Interviewer: The starting design is a nanobody, numbered sequentially along its chain: QVQLVESGGGLVQAGGSLRLSCAASGRTYGIKAMGWFRQAPGKEREFVAVVRVITGITDYAHSVKGRFTISRDNAKNTVYLQMNSLKPEDTAVYYCAVRAHYYDEGPIIYWGQGTQVTVSS
Its target is a bacterial four helix bundle protein: MNSVAYDKAFSFALDIIELYKNLTLKKREYVLSKQILRSGTSIGANIKEGINGQSKKDFLSKISIALKEAEETEYWIELLRYSNYIDDKTSSLLLENCKEIIKILVTTIKTTKMNLKL

Computed backbone of the complex, before any changes:
Amino acid sequence: MNSVAYDKAFSFALDIIELYKNLTLKKREYVLSKQILRSGTSIGANIKEGINGQSKKDFLSKISIALKEAEETEYWIELLRYSNYIDDKTSSLLLENCKEIIKILVTTIKTTKMNLKL
Amino acid sequence: QVQLVESGGGLVQAGGSLRLSCAASGRTYGIKAMGWFRQAPGKEREFVAVVRVITGITDYAHSVKGRFTISRDNAKNTVYLQMNSLKPEDTAVYYCAVRAHYYDEGPIIYWGQGTQVTVSS
């Protein structure tokens, strides 16, 4: 795993935490906000577990979970956008960053699977 | 690293308007806030305006409230400062600033090189 993926996921998690605070304190939205907080902060957590794992199989497993969490987070961003809890500027920025993380994770999984066959 | 490119400064008569721009490039995914500071001759650098990237929440120095508006274009990582009803007291070098936060690094403030704004009476 390159450090860029973890660095991006960490910074994204900080964005998600700021969003969560705004949704709960200013918008009084308590349900979708919890969902996006869990999934959005779990991306980096799973990447970190994978990096610290003891085998390539452990790494692949954790990175695969991180990908699922990123895809789930993309879904919550879209719901918040179309339910008018966040504006287009915020949702576009979050989606761009989330999709970049997804792209990196997909490539990492593909490369790791190839390396395991060697 | 984040690189900042400012534009829009110049000379304007009192009561006039200017629009400053600052484009950020590089590791922009870490930017949490974008803003403007200014420094007049013989004075310390002072806060002018800030916008939070995710929430869009803005804040302004008391001296510019109602006259200046900060805004952001997320597609280009660009922040703007619309300065209306300019006064000679607004004469200063205006600095773009961004606060960014990355893994293993605490909050980092990146500064532009500044753009001169001169308001003549």
How does the nanobody sit?

Designer: Against the target's helices. Its CDR1 meets target D7, K8, S11, L14 and D15, while CDR3 covers Y6, D7, F10 and L14. CDR2 reaches D15, E18, L19, N22, T90 and L94, and binder framework residues R72 and N74 hydrogen-bond to target K89. All structures and outcomes here are model predictions, not experimental results.

Interviewer: We compare each trial with the baseline, the best design so far. First come H101Y and E105Y in CDR3, where H101 rests on target L14 and E105 has no steady contact. True or false: the variant outperforms the baseline.

Designer: False, a tie is predicted. Y101 still rests on L14 and Y105 finds no partner, so the larger rings seem to add little.

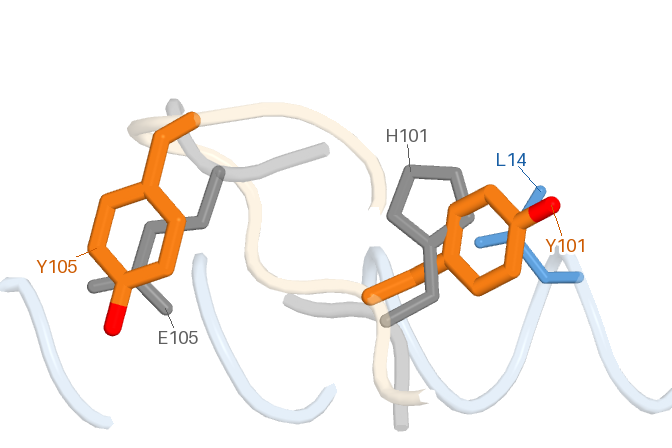
H101Y and E105Y with target L14, showing old side chains in gray, new ones in orange and target residues in blue. In every panel, a dashed line is a polar contact in that particular model; the text follows the consensus of the predictions, so the two can differ.

Interviewer: Binder Y103 lies against target Y6 and F10, and its backbone hydrogen-bonds to D7. Does Y103P favour binding or disfavour it?

Designer: Neither, the prediction suggests. Proline loses that bond but packs against all those residues, so an aromatic ring appears dispensable.

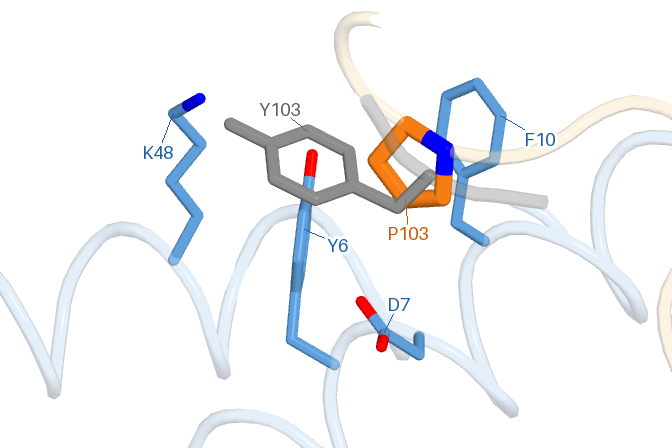
Y103P with target Y6, D7, F10 and K48.

Interviewer: P107, in CDR3, makes no lasting target contact. Is the P107K version a better binder?

Designer: Yes, it is predicted to be, and it becomes the baseline. The lysine has no partner either, and binder D104 now sits near the like-charged target D7. The contacts don't explain the gain.

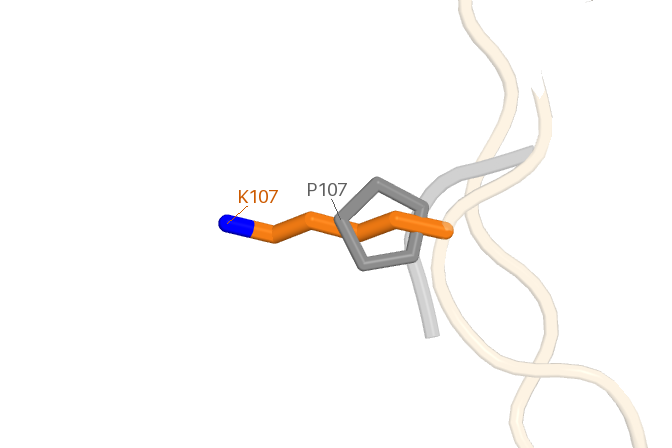
P107K, with no target residue close enough to draw.

Interviewer: Next are K32G and I54V together. K32, in CDR1, hydrogen-bonds to target S11, leans on L14 and forms a salt bridge with D15. I54, in CDR2, packs against D15, L19, L93 and L94, with a backbone bond to T90. True or false: this pair beats the baseline.

Designer: False, they are modelled as level. Glycine loses the lysine's contacts, and valine lets go of L93 and L94. Binder V53 picks up L93 and the H101 backbone bonds to S11, which may compensate.

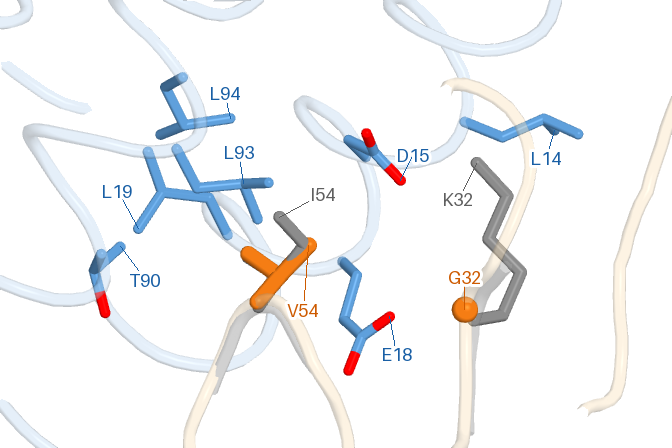
I54V and K32G with target L14, D15, E18, L19, T90, L93 and L94.

Interviewer: Y29, in CDR1, lies across target D7, K8 and S11, hydrogen-bonding to D7 and, through its backbone, to S11. Does Y29E help or hurt?

Designer: It hurts predicted binding greatly. Only the backbone bond to S11 survives at that position. Losing the ring and bringing a negative charge toward D7 probably both contribute.

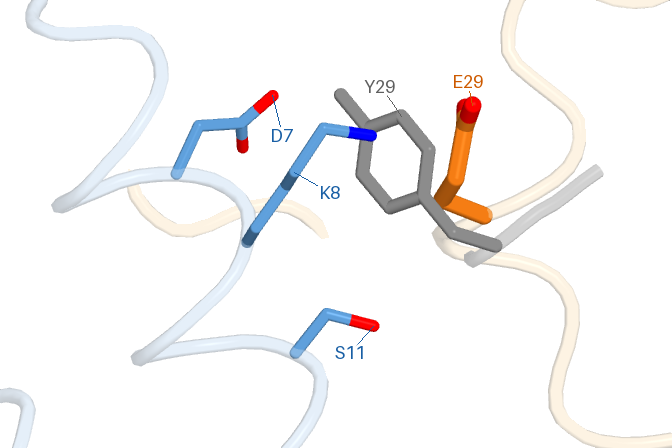
Y29E with target D7, K8 and S11.

Interviewer: Y102, in CDR3, just grazes target D7. Does Y102N make a better binder?

Designer: No, a poorer one in the prediction. Asparagine has no steady contact, binder Y29 slips off S11, and Y103 loses its bond to D7. The tyrosine may help shape the loop.

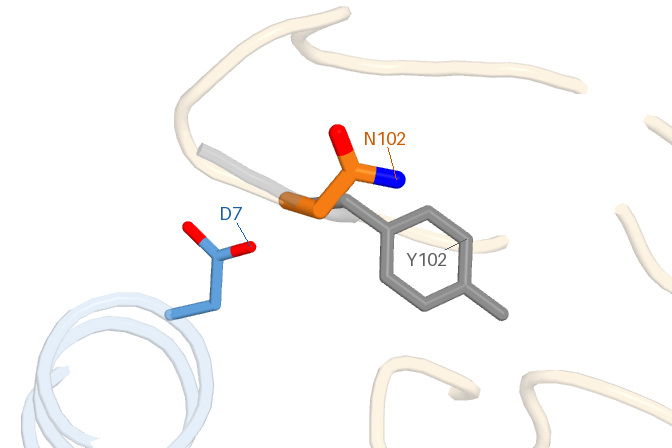
Y102N with target D7.

Interviewer: T55, in CDR2, touches target E18 and N22, and in this baseline hydrogen-bonds to E18. True or false: T55P comes out ahead.

Designer: False, it is expected to underperform. Proline keeps N22 and takes over the backbone bond to T90 from binder I54. It cannot donate a hydrogen bond to E18, which may be the cost.

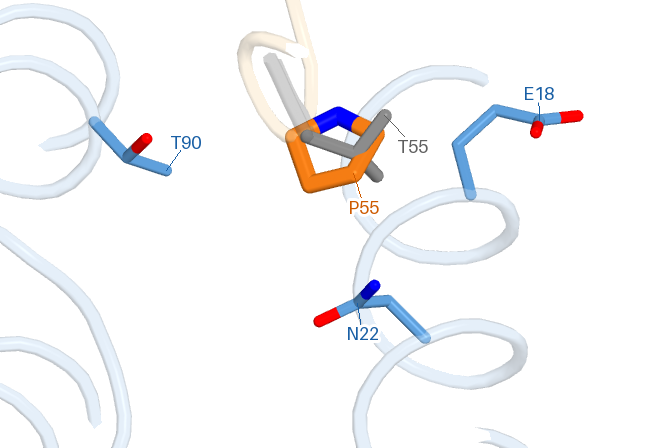
T55P with target E18, N22 and T90.

Interviewer: R27, in CDR1, forms a salt bridge with target D7. Is R27I favourable or unfavourable?

Designer: Strongly unfavourable for predicted binding. The variant cannot be placed on the target with confidence. Isoleucine offers the aspartate no charge, which suggests the salt bridge helps anchor the loop.

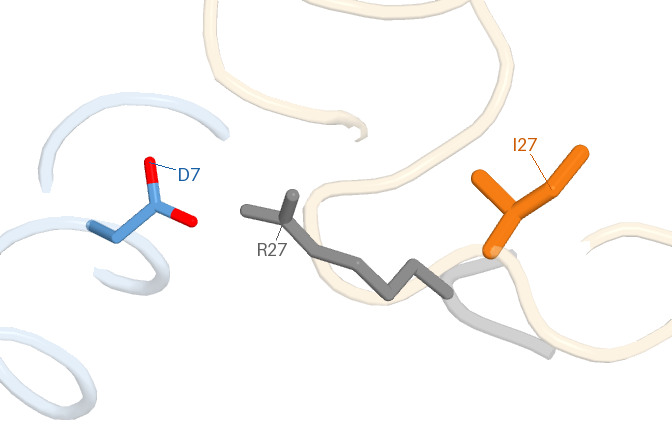
R27I laid onto the earlier design's pose, with target D7.

Interviewer: Does R27Y, replacing that same partner of D7, give a better binder?

Designer: No, it is computed to be weaker. Tyrosine makes no stable target contact. Neither uncharged replacement matches arginine, so the positive charge seems to matter.

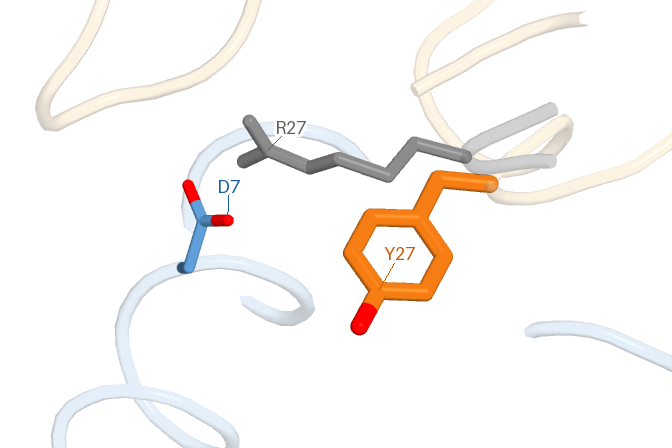
R27Y with target D7.

Interviewer: Now G30S and E105R together. G30, in CDR1, brushes target S11, and E105 has no regular partner. True or false: they improve on the baseline.

Designer: True, by prediction, and both carry forward. S30 still only brushes S11, and R105 stays unpaired. Binder Y103 trades its bond to D7 for packing, Y29 eases off S11, and D104 no longer sits close to D7. Less repulsion may help, but neither substitution can be credited alone.

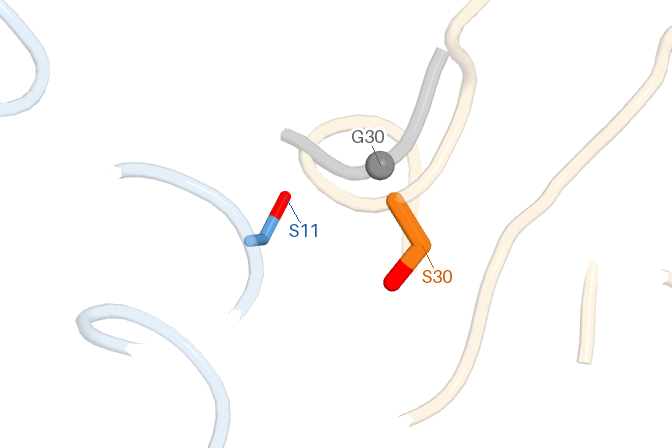
G30S with target S11.

Interviewer: Binder K32 still engages target S11, L14 and D15. Does K32G alone favour binding?

Designer: It disfavours modelled binding. Those contacts vanish, along with binder Y29's backbone bond to S11. The earlier tie involved I54V and a different baseline, so lysine's contribution seems to depend on its surroundings.

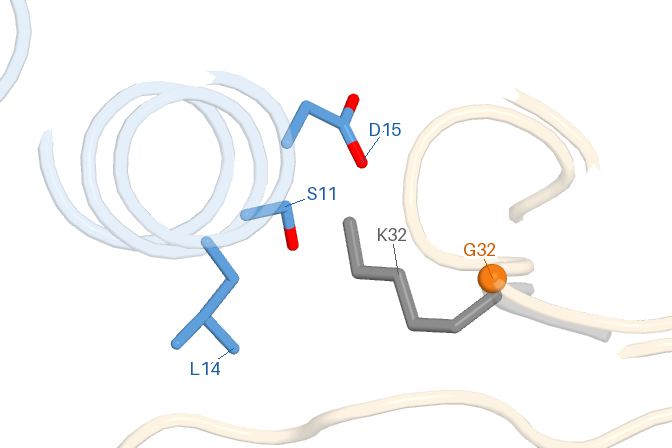
K32G with target S11, L14 and D15.

Interviewer: Binder H101 rests on target L14. Is the H101I version the better binder?

Designer: Yes, in the prediction, so it is the new baseline. Isoleucine sits on the same leucine. A branched hydrocarbon plausibly suits that nonpolar surface better than histidine's polar ring.

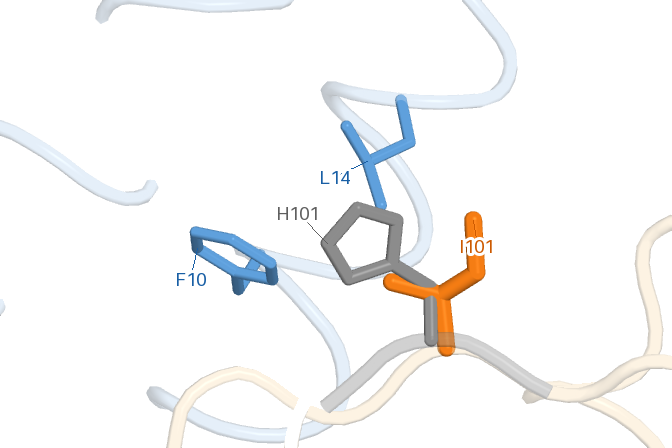
H101I with target F10 and L14.

Interviewer: Binder I54 now packs against target D15, L93 and L94, with its backbone bonded to T90. True or false: I54H outperforms the baseline.

Designer: False, it is predicted to fall far behind, and no reliable placement emerges. A rigid, polar ring probably fits badly beside those leucines.

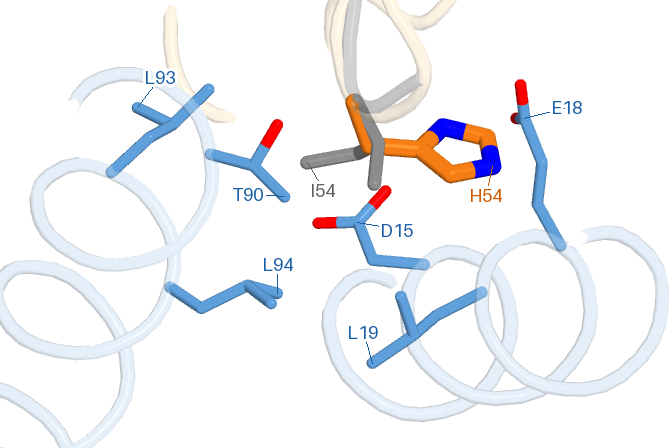
I54H laid onto the earlier design's pose, with target D15, E18, L19, T90, L93 and L94.

Interviewer: Does I54M, at that same spot by L93 and L94, help or hurt?

Designer: It hurts computed binding. Methionine keeps isoleucine's contacts and adds E18, so contacts alone don't explain it. A compact, branched side chain may fit better than a long, flexible one.

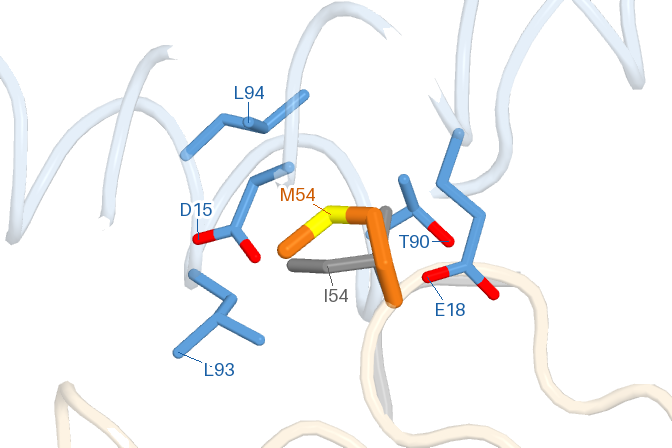
I54M with target D15, E18, T90, L93 and L94.

Interviewer: V53, in CDR2, only skims target L93. Does V53W make a better binder?

Designer: No, it is expected to be poorer. Tryptophan does no more than skim L93, and binder N74 stops packing on K89. The bulk may nudge the neighbouring framework.

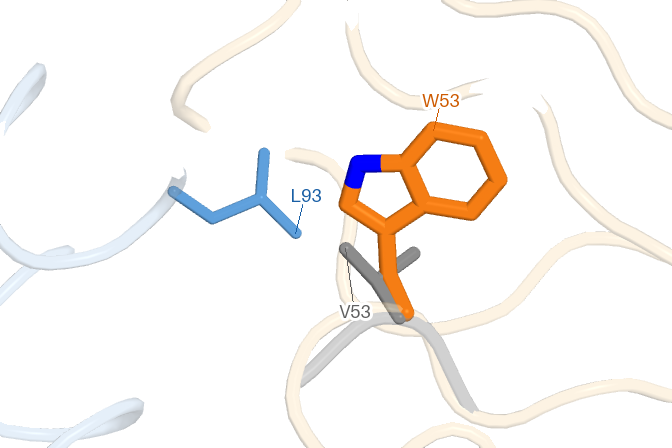
V53W with target L93.

Interviewer: Binder T55 still hydrogen-bonds to target E18 and touches N22. True or false: T55Y beats the baseline.

Designer: False, its predicted binding is weaker. Tyrosine spreads over L19, N22, I86 and T90 and bonds to N22, but gives up E18. Binder I54 also loses its bond to T90, and N74 its packing on K89. As with proline, the new contacts apparently don't repay the lost bonds.

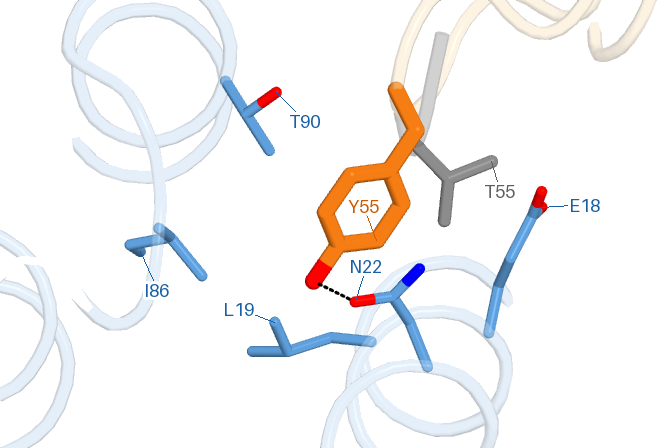
T55Y with target E18, L19, N22, I86 and T90.

Interviewer: Does K32V, replacing the lysine at target S11, L14 and D15, favour binding or disfavour it?

Designer: It is modelled to disfavour it. Valine holds none of them, and binder Y29 loses its bond to S11, although S30 gains one. Like glycine, valine lacks the reach and charge for D15, which probably matters.

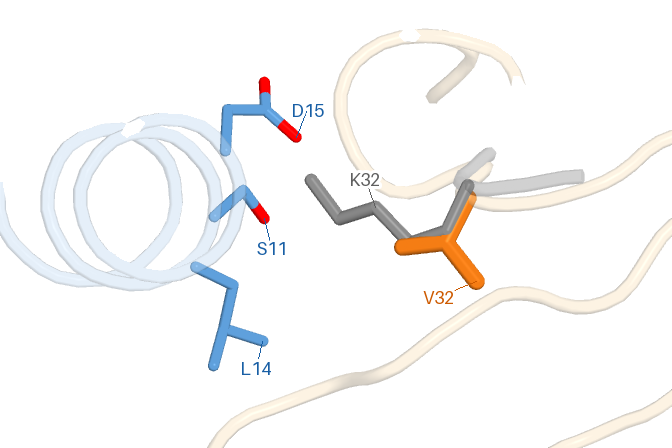
K32V with target S11, L14 and D15.

Interviewer: R99, in CDR3, has no steady target contact. Is the R99E version a better binder?

Designer: Yes, the prediction puts it ahead, and it becomes the baseline. Glutamate has no target partner either, so the contacts offer no explanation.

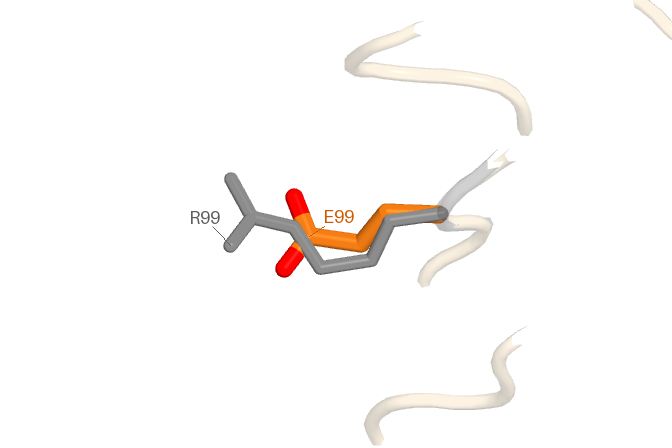
R99E, with no target residue close enough to draw.

Interviewer: G106, also in CDR3, makes no lasting target contact. True or false: G106S outperforms the baseline.

Designer: False, it is predicted to do worse. Serine gains no contact. The loop may need glycine's backbone freedom, but that is a guess.

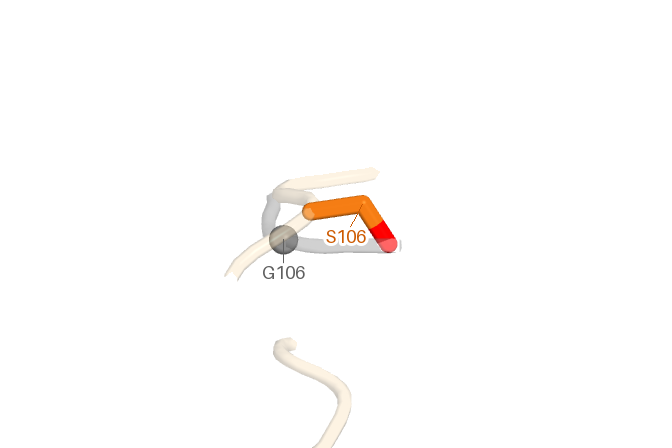
G106S, with no target residue close enough to draw.

Interviewer: Which design is best overall?

Designer: The one carrying G30S, R99E, H101I, E105R and P107K: QVQLVESGGGLVQAGGSLRLSCAASGRTYSIKAMGWFRQAPGKEREFVAVVRVITGITDYAHSVKGRFTISRDNAKNTVYLQMNSLKPEDTAVYYCAVEAIYYDRGKIIYWGQGTQVTVSS
It is predicted to bind far better than the start, with a confidently modelled interface. That interface also includes a salt bridge from binder R52 to target E18, which no trial tests directly.

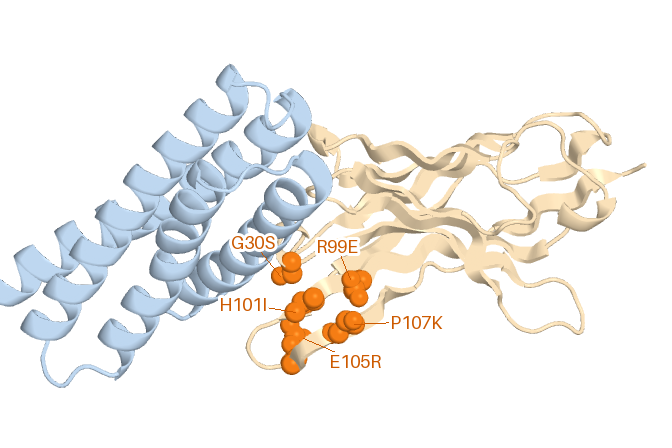
The whole final complex, with the target pale blue, the binder pale orange and side chains that differ from the start as orange spheres.

Interviewer: So what does this target want from a binder?

Designer: The predictions favour positive or hydrogen-bonding partners for its acidic residues: binder R27 and Y29 at target D7, K32 at D15 and S11, and the small T55 at E18. For its leucines they favour branched nonpolar side chains, with binder I101 on target L14 and I54 against L93 and L94. Binder position 103 covers target Y6 and F10 with either tyrosine or proline.

They disfavour removing the charge at binder 27 or 32, an acid at 29, histidine or methionine at 54, proline at 55, and large rings at 53 or 55. Y102 and G106 look worth keeping despite little or no contact. Other CDR3 positions off the interface can bring predicted gains, but these come with charge changes in both directions, so no simple charge rule follows.